# Fitting an antibody to a helix end on an HTH protein

A glycine sat in the middle of this site, just past the end of a helix. With no side chain, it left the backbone exposed, flanked on each side by a leucine and then a lysine. The target was an HTH cro/C1-type domain-containing protein from Burkholderiales, and the binder was an antibody Fv. All structures and binding effects were computed, not measured.

Target sequence: MKNADDTAEYIKNANKMLDAVIAKLGLKNDAALSRRLEVAPPVISKIRHGRLRVGASILISLHETSNFSIAELKSFF

Starting design: VH: EVQLLESGGGLVRPGGSLRLSCAASEFTDDYLFQVWVRQAPGKGLEWVSAIMVPVNRTYYADSVKSRFTISRDNSKNTLYLQMNSLRAEDTAVYYCARFSYSGGRRSSLWGRGTLVTVSS VL: QSVLTQPPSVSAAPGQKVAVSCSGSSSNIGDNAVSWYQQLPGTAPKLLIYDDDERPSGIPDRFSGSKSGTSATLGITGLQTGDEADYYCGTLDNSLDLTVFGGGTRLTVL

In silico complex, binder last:
């Protein structure tokens, strides 16, 4: 059972992962990332605020668009 | 204003080694990528090596794999490039650079470069 | 050989406009965001444009970028003698998993 510190750490790490993908791809912002991933913009915002956990489909989309391996994306956590 | 300064360049014979350093004038921990880019005389830019913070994933161009090692020392706010088994084609000005993305804003920081000459 | 192709040089008079082209492939420009770098004589490169058409803080709006298919273009208006520099395009290449650069374009302001 995770506690508040674990939840905050998870959210921080998810944000670092998204920022790393944006930086690697040279994208402008979250809207550009959502378009590249073909997800609605609220999906990225929910992840950044801890309202949606990064699931398998998002990890696969990040892998396919950024060329980070699944292992690398998971290592942010 | 943060500045990067490369050092450690010089003249070396083929097969030799050099260690390049890139010191930052102020500590910052918000740069996601720290990179080395080189430019041979009269040629264009070539991305050589990178380290992604905080994961510490390292990247190398095929031309330098197994011969070059990127590392950093956070206590000294310094990025290093250990170059072994140097060849004439490694002759270039070596730049260090840092890239960030935060708060919806991209920024970059480049050093002035240090010359490495590999010659008999 | 550069993976990305740029003309070796362009020139124009002060106050005029130029465009610098950058041609690549579906595995780089076609799939990935393009950046442009300015390298003034004797200095390090500086990021000028990212995400095809966005300017970092401090870059004046007379520098612009665009992309169509596998080609990108840097536009510079209101040319000044201080714009005399080498200009490079760069983008991620999917097969190399690294940034590739064009061969550079020397801008002369006469």
């Amino acid at each position: 059972m995770k506690n508040a510190d674990d939840t905050a750490e998870y959210i921080k790490n998810a944000n670092k992962m998204l920022d790393a993908v944006i930086a690697k791809l040279g994208l402008k912002n979250d809207a550009a990332l959502s378009r590249r991933l073909e997800v609605a913009p609220p999906v990225i915002s929910k992840i950044r605020h801890g309202r949606l956990r990064v699931g398998a489909s998002i990890l696969i989309s990040l892998h396919e668009t950024s060329n980070f391996s699944i292992a690398e994306l998971k290592s942010f956590f | 204003e943060v500045q990067l300064l490369e050092s450690g360049g010089g003249l070396v014979r083929p097969g030799g080694s050099l260690r390049l350093s890139c010191a930052a004038s102020e500590f910052t921990d918000d740069y996601l990528f720290q990179v080395w880019v080189r430019q041979a005389p009269g040629k264009g830019l070539e991305w050589v090596s990178a380290i992604m913070v905080p994961v510490n994933r390292t990247y190398y161009a095929d031309s330098v794999k197994s011969r070059f090692t990127i590392s950093r020392d956070n206590s000294k706010n310094t990025l290093y490039l250990q170059m072994n088994s140097l060849r004439a084609e490694d002759t270039a000005v070596y730049y260090c650079a840092r890239f960030s993305y935060s708060g919806g804003r991209r920024s970059s920081l480049w050093g002035r470069g240090t010359l490495v000459t590999v010659s008999s | 050989q550069s993976v990305l192709t740029q003309p070796p040089s362009v020139s124009a008079a002060p106050g005029q406009k130029v465009a610098v082209s950058c041609s690549g492939s579906s595995s780089n420009i076609g799939d990935n965001a393009v950046s442009w770098y300015q390298q003034l004589p004797g200095t390090a490169p500086k990021l000028l444009i990212y995400d095809d058409d966005e300017r970092p803080s401090g870059i004046p709006d007379r520098f612009s970028g665009s992309k169509s298919g596998t080609s990108a273009t840097l536009g510079i208006t209101g040319l000044q003698t201080g714009d005399e520099a080498d200009y490079y395009c760069g983008t991620l290449d999917n097969s190399l998993d690294l940034t590739v650069f064009g061969g550079g374009t020397r801008l002369t302001v006469l």

Antibody residues are labelled HC (heavy chain) or LC (light chain) and numbered sequentially along each chain. Residues without a chain label belong to the target.

At the start, the LC and CDR-H3 surrounded the glycine, G26, and its neighbours from K24 to K28. CDR-H1 lay along the helix, while CDR-H2 reached a second patch formed by F68, E72 and F76. Each variant was made from the best design so far, called the parent, and replaced it only by ranking better.

## F to N at HC position 33

Changing F to N at HC position 33 was predicted to be harmless but no help. In CDR-H1, the ring had rested against A23 and K24. The smaller, polar asparagine found no lasting partner, and HC L32 lost contact with D19. These contacts apparently contributed little in this parent.

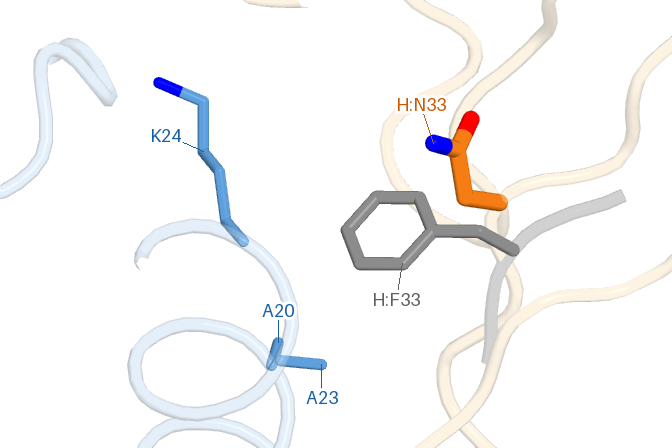
F to N at HC position 33, with the old side chain in gray, the new one in orange, and target residues A20, A23 and K24 in blue. In every panel, a dashed line is a polar contact in that particular model; some don't hold up in repeat predictions, and the text doesn't count them.

## R to L at HC position 106

The variant with R to L at HC position 106 ranked far worse. This CDR-H3 arginine had hydrogen-bonded to the backbone of I22 and L27 while lying against G26. With leucine, the model could not place the antibody reliably. Leucine's side chain is shorter and cannot donate hydrogen bonds, so the change probably removed an anchor at the helix end.

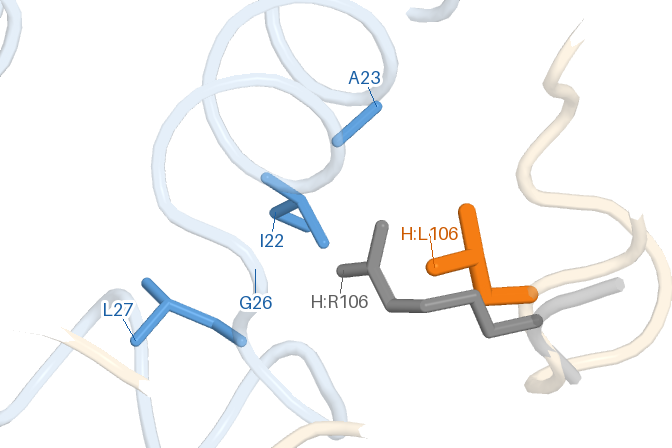
R to L at HC position 106, beside I22, A23, G26 and L27.

## R to G at HC position 105 and D to S at LC position 97

Together, R to G at HC position 105 and D to S at LC position 97 were predicted to diminish binding greatly. HC R105 had made no consistent target contact, whereas LC D97, in CDR-L3, had formed a salt bridge with K24. No dependable complex emerged. Losing the charge pair or loosening CDR-H3 with glycine could each have been responsible.

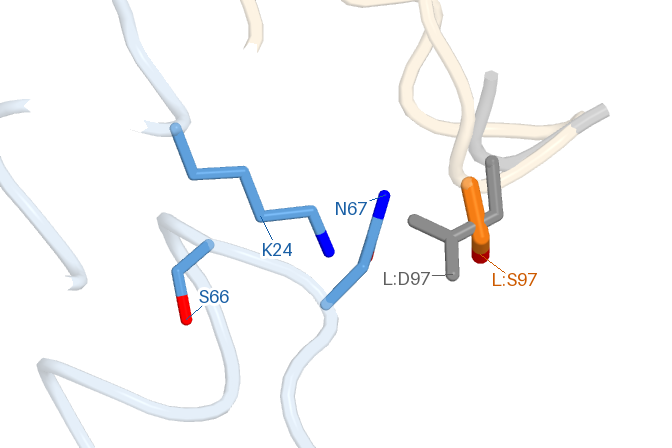
D to S at LC position 97, overlaid on the parent's pose near K24, S66 and N67.

## R to L at HC position 106 and E to L at LC position 54

The predicted effect of combining R to L at HC position 106 with E to L at LC position 54 was strongly negative. LC E54, in CDR-L2, had formed a salt bridge with K28, which leucine cannot do, and the antibody's placement became uncertain. Because the HC change had been very damaging alone, this variant said little about LC E54.

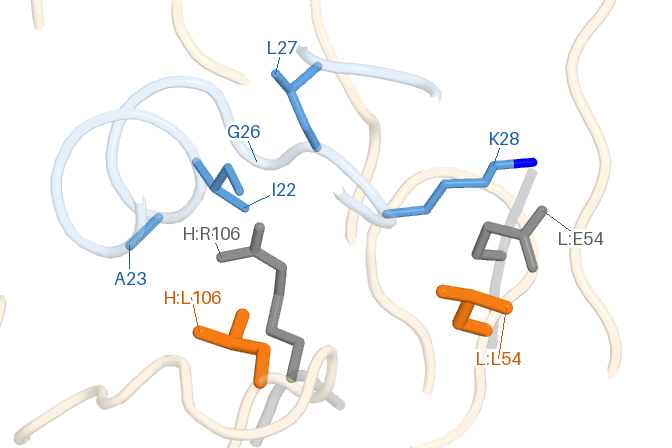
R to L at HC position 106 and E to L at LC position 54, with I22, G26, L27 and K28.

## L to R at HC position 32 and Y to R at HC position 101

With L to R at HC position 32 and Y to R at HC position 101, the antibody was far less likely to bind, by the model. The leucine had touched D19 and A20, and the tyrosine had covered D19, I22, K28 and N29. The variant had no convincing binding mode. Despite the nearby acidic D19, flexible, charged arginines may have been poor replacements for that packing.

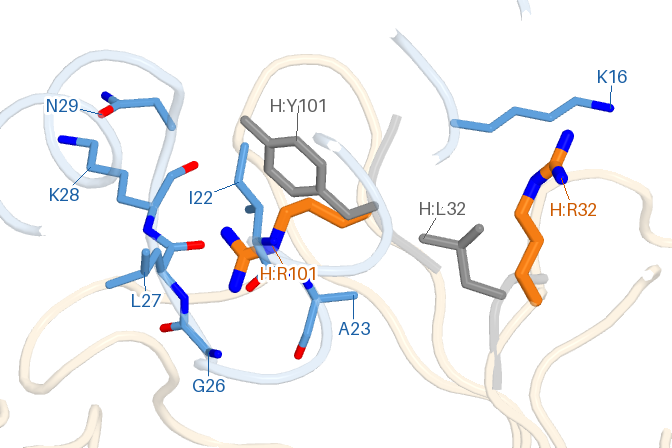
L to R at HC position 32 and Y to R at HC position 101, overlaid on the parent's pose near K16, I22, K28 and N29.

## A to L at LC position 33

Changing A to L at LC position 33 was predicted to be harmful. The CDR-L1 alanine had sat directly against G26, and with leucine the model gave no trustworthy arrangement. So close to the target backbone, leucine may have reached too far to fit.

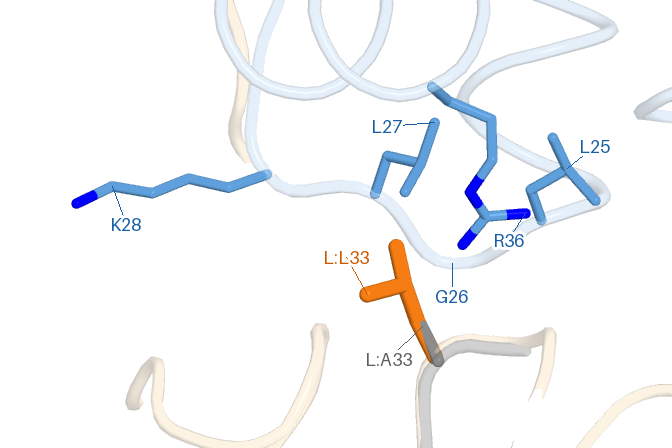
A to L at LC position 33, overlaid on the parent's pose beside L25 through K28 and R36.

## Y to L at HC position 59

The variant with Y to L at HC position 59 ranked better and became the parent. The CDR-H2 tyrosine had only grazed K24 and F68, and leucine made no persistent contact. Elsewhere, LC N32 gained a hydrogen bond to R36 and LC D97 met N67, while HC L32 left D19. A small overall shift may have helped, but the local contacts did not explain the gain.

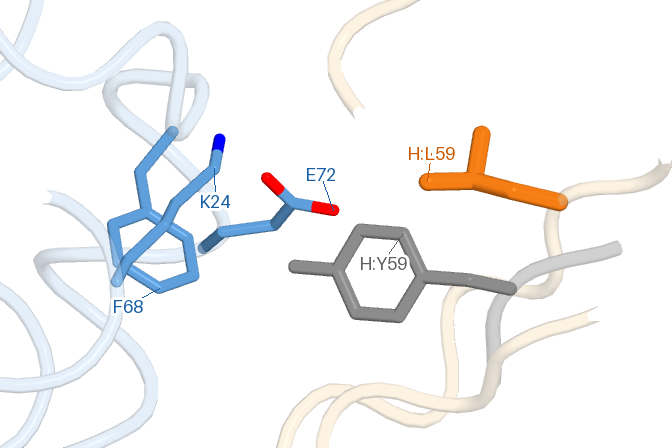
Y to L at HC position 59, near K24, F68 and E72.

## N to S at LC position 32 and A to V at LC position 33

Pairing N to S at LC position 32 with A to V at LC position 33 was predicted to boost binding, and both changes were carried forward. Serine gave up the asparagine's hydrogen bond to R36 and settled against G26. Where alanine had by now only brushed L25 through L27, valine packed against G26 and K28, and its backbone hydrogen-bonded to that of G26.

LC D31 exchanged its backbone hydrogen bond to R36 for a salt bridge, LC D53 paired with K28, and HC V55 reached F68. CDR-H3 lost some packing on A23 and G26. Compact valine plausibly fitted where leucine had not, although its contribution could not be separated from the serine's.

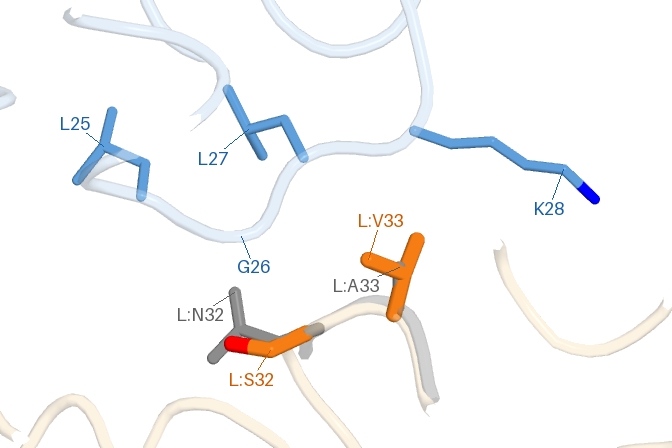
N to S at LC position 32 and A to V at LC position 33, with the old binder overlaid on the new pose beside L25 through K28.

## D to A at LC position 51

The predicted effect of D to A at LC position 51 was neutral, so the parent stayed. The CDR-L2 aspartate had leaned on K28, and alanine instead hydrogen-bonded to that lysine through its own backbone. LC S32 lost contact with G26, and LC D97 lost its salt bridge with K24. The charge at LC position 51 appeared dispensable.

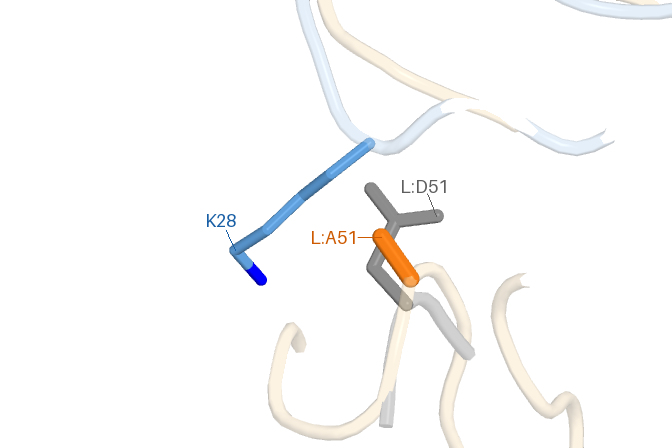
D to A at LC position 51, next to K28.

## L to Y at HC position 59 and L to R at LC position 92

Changing L to Y at HC position 59 along with L to R at LC position 92 had a positive predicted effect, making this variant the parent. The restored tyrosine merely skimmed K24. In CDR-L3, leucine had touched only L25, but arginine stretched along K24, L25 and G26 and hydrogen-bonded to the K24 backbone. LC N94 also gained packing on L25 and a hydrogen bond to its backbone.

Backbone carbonyls at a helix end often lack partners, and satisfying them may have outweighed the repulsion between LC R92 and K24. The contacts pointed toward the arginine, but this paired change could not establish that.

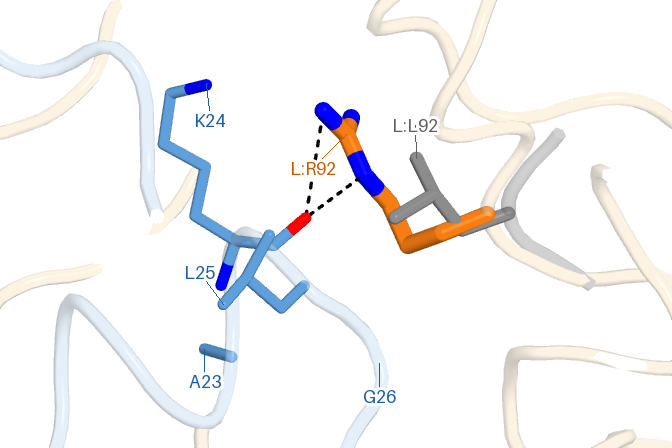
L to R at LC position 92, alongside A23, K24, L25 and G26.

## Y to F at HC position 101

The variant with Y to F at HC position 101 ranked about the same and was not kept. Phenylalanine lay against D19 and I22 just as tyrosine had, suggesting that the ring did the work and the hydroxyl added little.

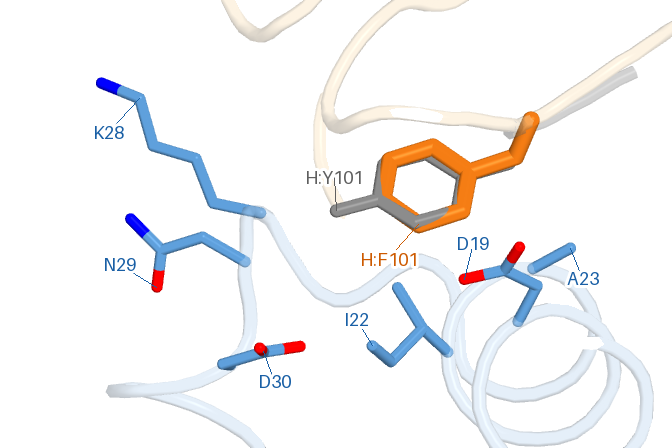
Y to F at HC position 101, with D19, I22, A23 and K28 through D30.

## M to T at HC position 52 and N to S at LC position 94

The combination of M to T at HC position 52 and N to S at LC position 94 was predicted to diminish binding. Methionine had spanned K24 and F68, and asparagine had packed against L25 and hydrogen-bonded to its backbone. Neither shorter replacement kept hold of the target, and LC R92 slipped off G26. Lost reach was a likely cause, at either position or both.

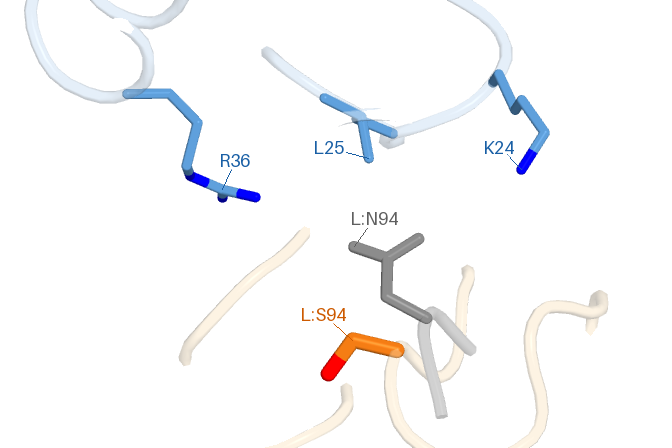
N to S at LC position 94, near K24, L25 and R36.

## V to I at HC position 55

Changing V to I at HC position 55 left the antibody about as likely to bind, by the model, and the parent was retained. Isoleucine kept valine's contacts with F68, E72 and F76 and added S75. Other contacts shifted, with HC L32 regaining D19 and HC M52 leaving K24. The aromatic patch seemed to accept the extra carbon without rewarding it.

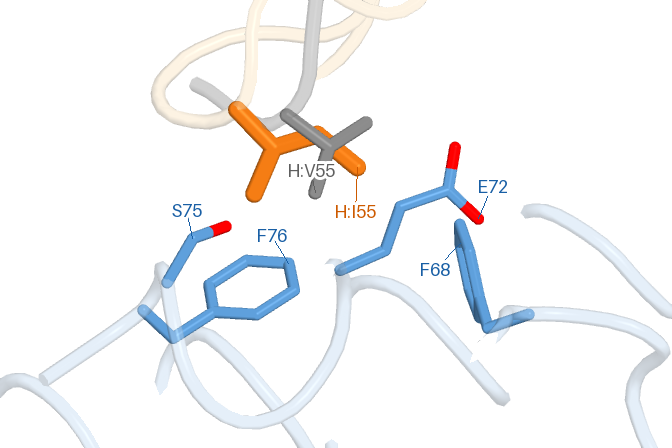
V to I at HC position 55, facing F68, E72, S75 and F76.

## R to Y at HC position 57 and S to I at LC position 32

The variant carrying R to Y at HC position 57 and S to I at LC position 32 ranked far worse. Although close to the positive K24, the CDR-H2 arginine had formed a salt bridge with E72 and a hydrogen bond to the N67 backbone. Tyrosine offered only packing, against K24, F68 and E72.

Isoleucine still touched G26 but lacked the hydrogen bond that serine made to the L25 backbone in this parent. LC N94 also let go of L25. Trading polar bonds for bulk in two places probably caused the decline, though each change's share was unknown.

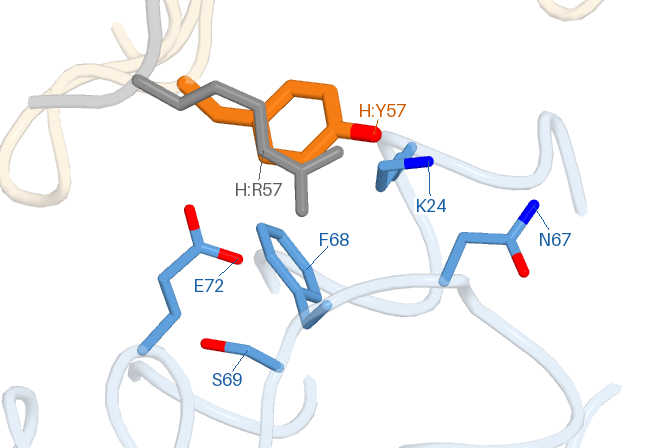
R to Y at HC position 57, among K24, N67, F68, S69 and E72.

## F to W at HC position 33 and R to H at HC position 57

Changing F to W at HC position 33 together with R to H at HC position 57 was predicted to be harmful. Tryptophan rested on K24 as phenylalanine had. Histidine touched F68 and hydrogen-bonded to E72, but the salt bridge and the bond to N67 disappeared, and HC V55 left F68. Shorter and mostly uncharged, histidine may have been an incomplete substitute, though a cost from the larger tryptophan remained possible.

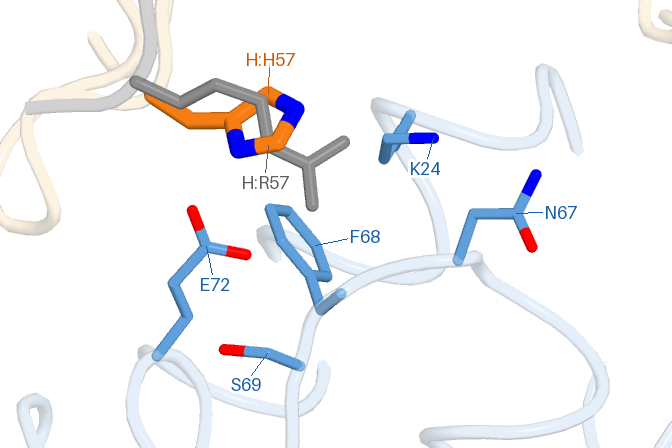
R to H at HC position 57, among K24, N67, F68, S69 and E72.

## R to E at LC position 92

The predicted effect of R to E at LC position 92 was negative. Glutamate removed the repulsion with K24 and still touched L25 and G26, but formed no salt bridge. The packing against K24 and the hydrogen bond to its backbone were lost, as was the contact of HC V55 with F68. Donating a hydrogen bond here seemed to matter more than complementing the lysine's charge.

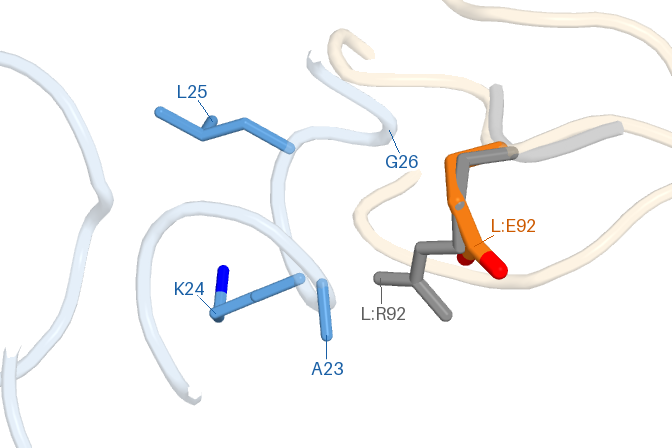
R to E at LC position 92, alongside A23, K24, L25 and G26.

## D to I at LC position 51

With D to I at LC position 51, the variant ranked worse. Both residues packed against K28, so the contacts offered no explanation. Since alanine had been tolerated in an earlier parent, isoleucine's branched bulk was a likelier cause than the lost charge.

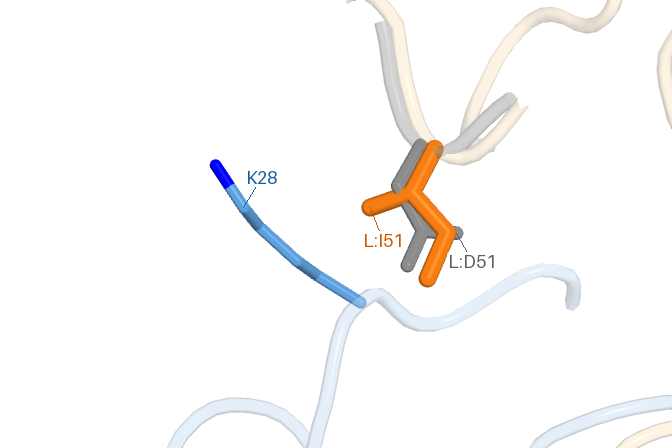
D to I at LC position 51, next to K28.

## The final design

The best design was the parent that first carried LC R92, and it ranked far better than the start. It kept N to S at LC position 32, A to V at LC position 33 and L to R at LC position 92, while HC position 59 had returned to tyrosine. Its interface was modelled with confidence.

Final design: VH: EVQLLESGGGLVRPGGSLRLSCAASEFTDDYLFQVWVRQAPGKGLEWVSAIMVPVNRTYYADSVKSRFTISRDNSKNTLYLQMNSLRAEDTAVYYCARFSYSGGRRSSLWGRGTLVTVSS VL: QSVLTQPPSVSAAPGQKVAVSCSGSSSNIGDSVVSWYQQLPGTAPKLLIYDDDERPSGIPDRFSGSKSGTSATLGITGLQTGDEADYYCGTRDNSLDLTVFGGGTRLTVL

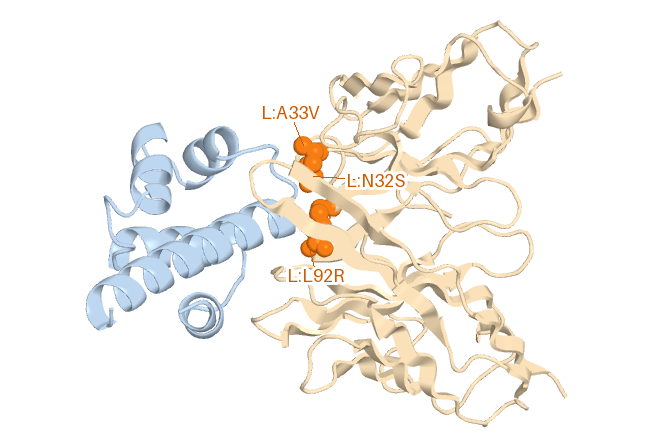
The final complex, with the target in pale blue, the binder in pale orange and the side chains that differ from the start as orange spheres.

## What the target wanted from a binder

Above all, the predictions favored hydrogen bonds to the exposed backbone from K24 to L27. Arginines at HC position 106 and LC position 92 had the most direct support, since replacing either alone diminished predicted binding. Small, polar LC S32, compact LC V33 and the amide of LC N94 completed this network, though they were tested only in paired changes.

Around it, the favored designs kept HC R57 paired with E72, HC M52 against F68, and acidic LC D31 and LC D97 near R36 and K24. Valine or isoleucine suited HC position 55, tyrosine or phenylalanine suited HC position 101, and aspartate or alanine suited LC position 51.

The predictions disfavored leucine at LC position 33, isoleucine at LC position 51, and arginines placed together at HC positions 32 and 101. They also argued against giving up a hydrogen bond to the target's backbone for hydrophobic bulk or for a seemingly better charge match.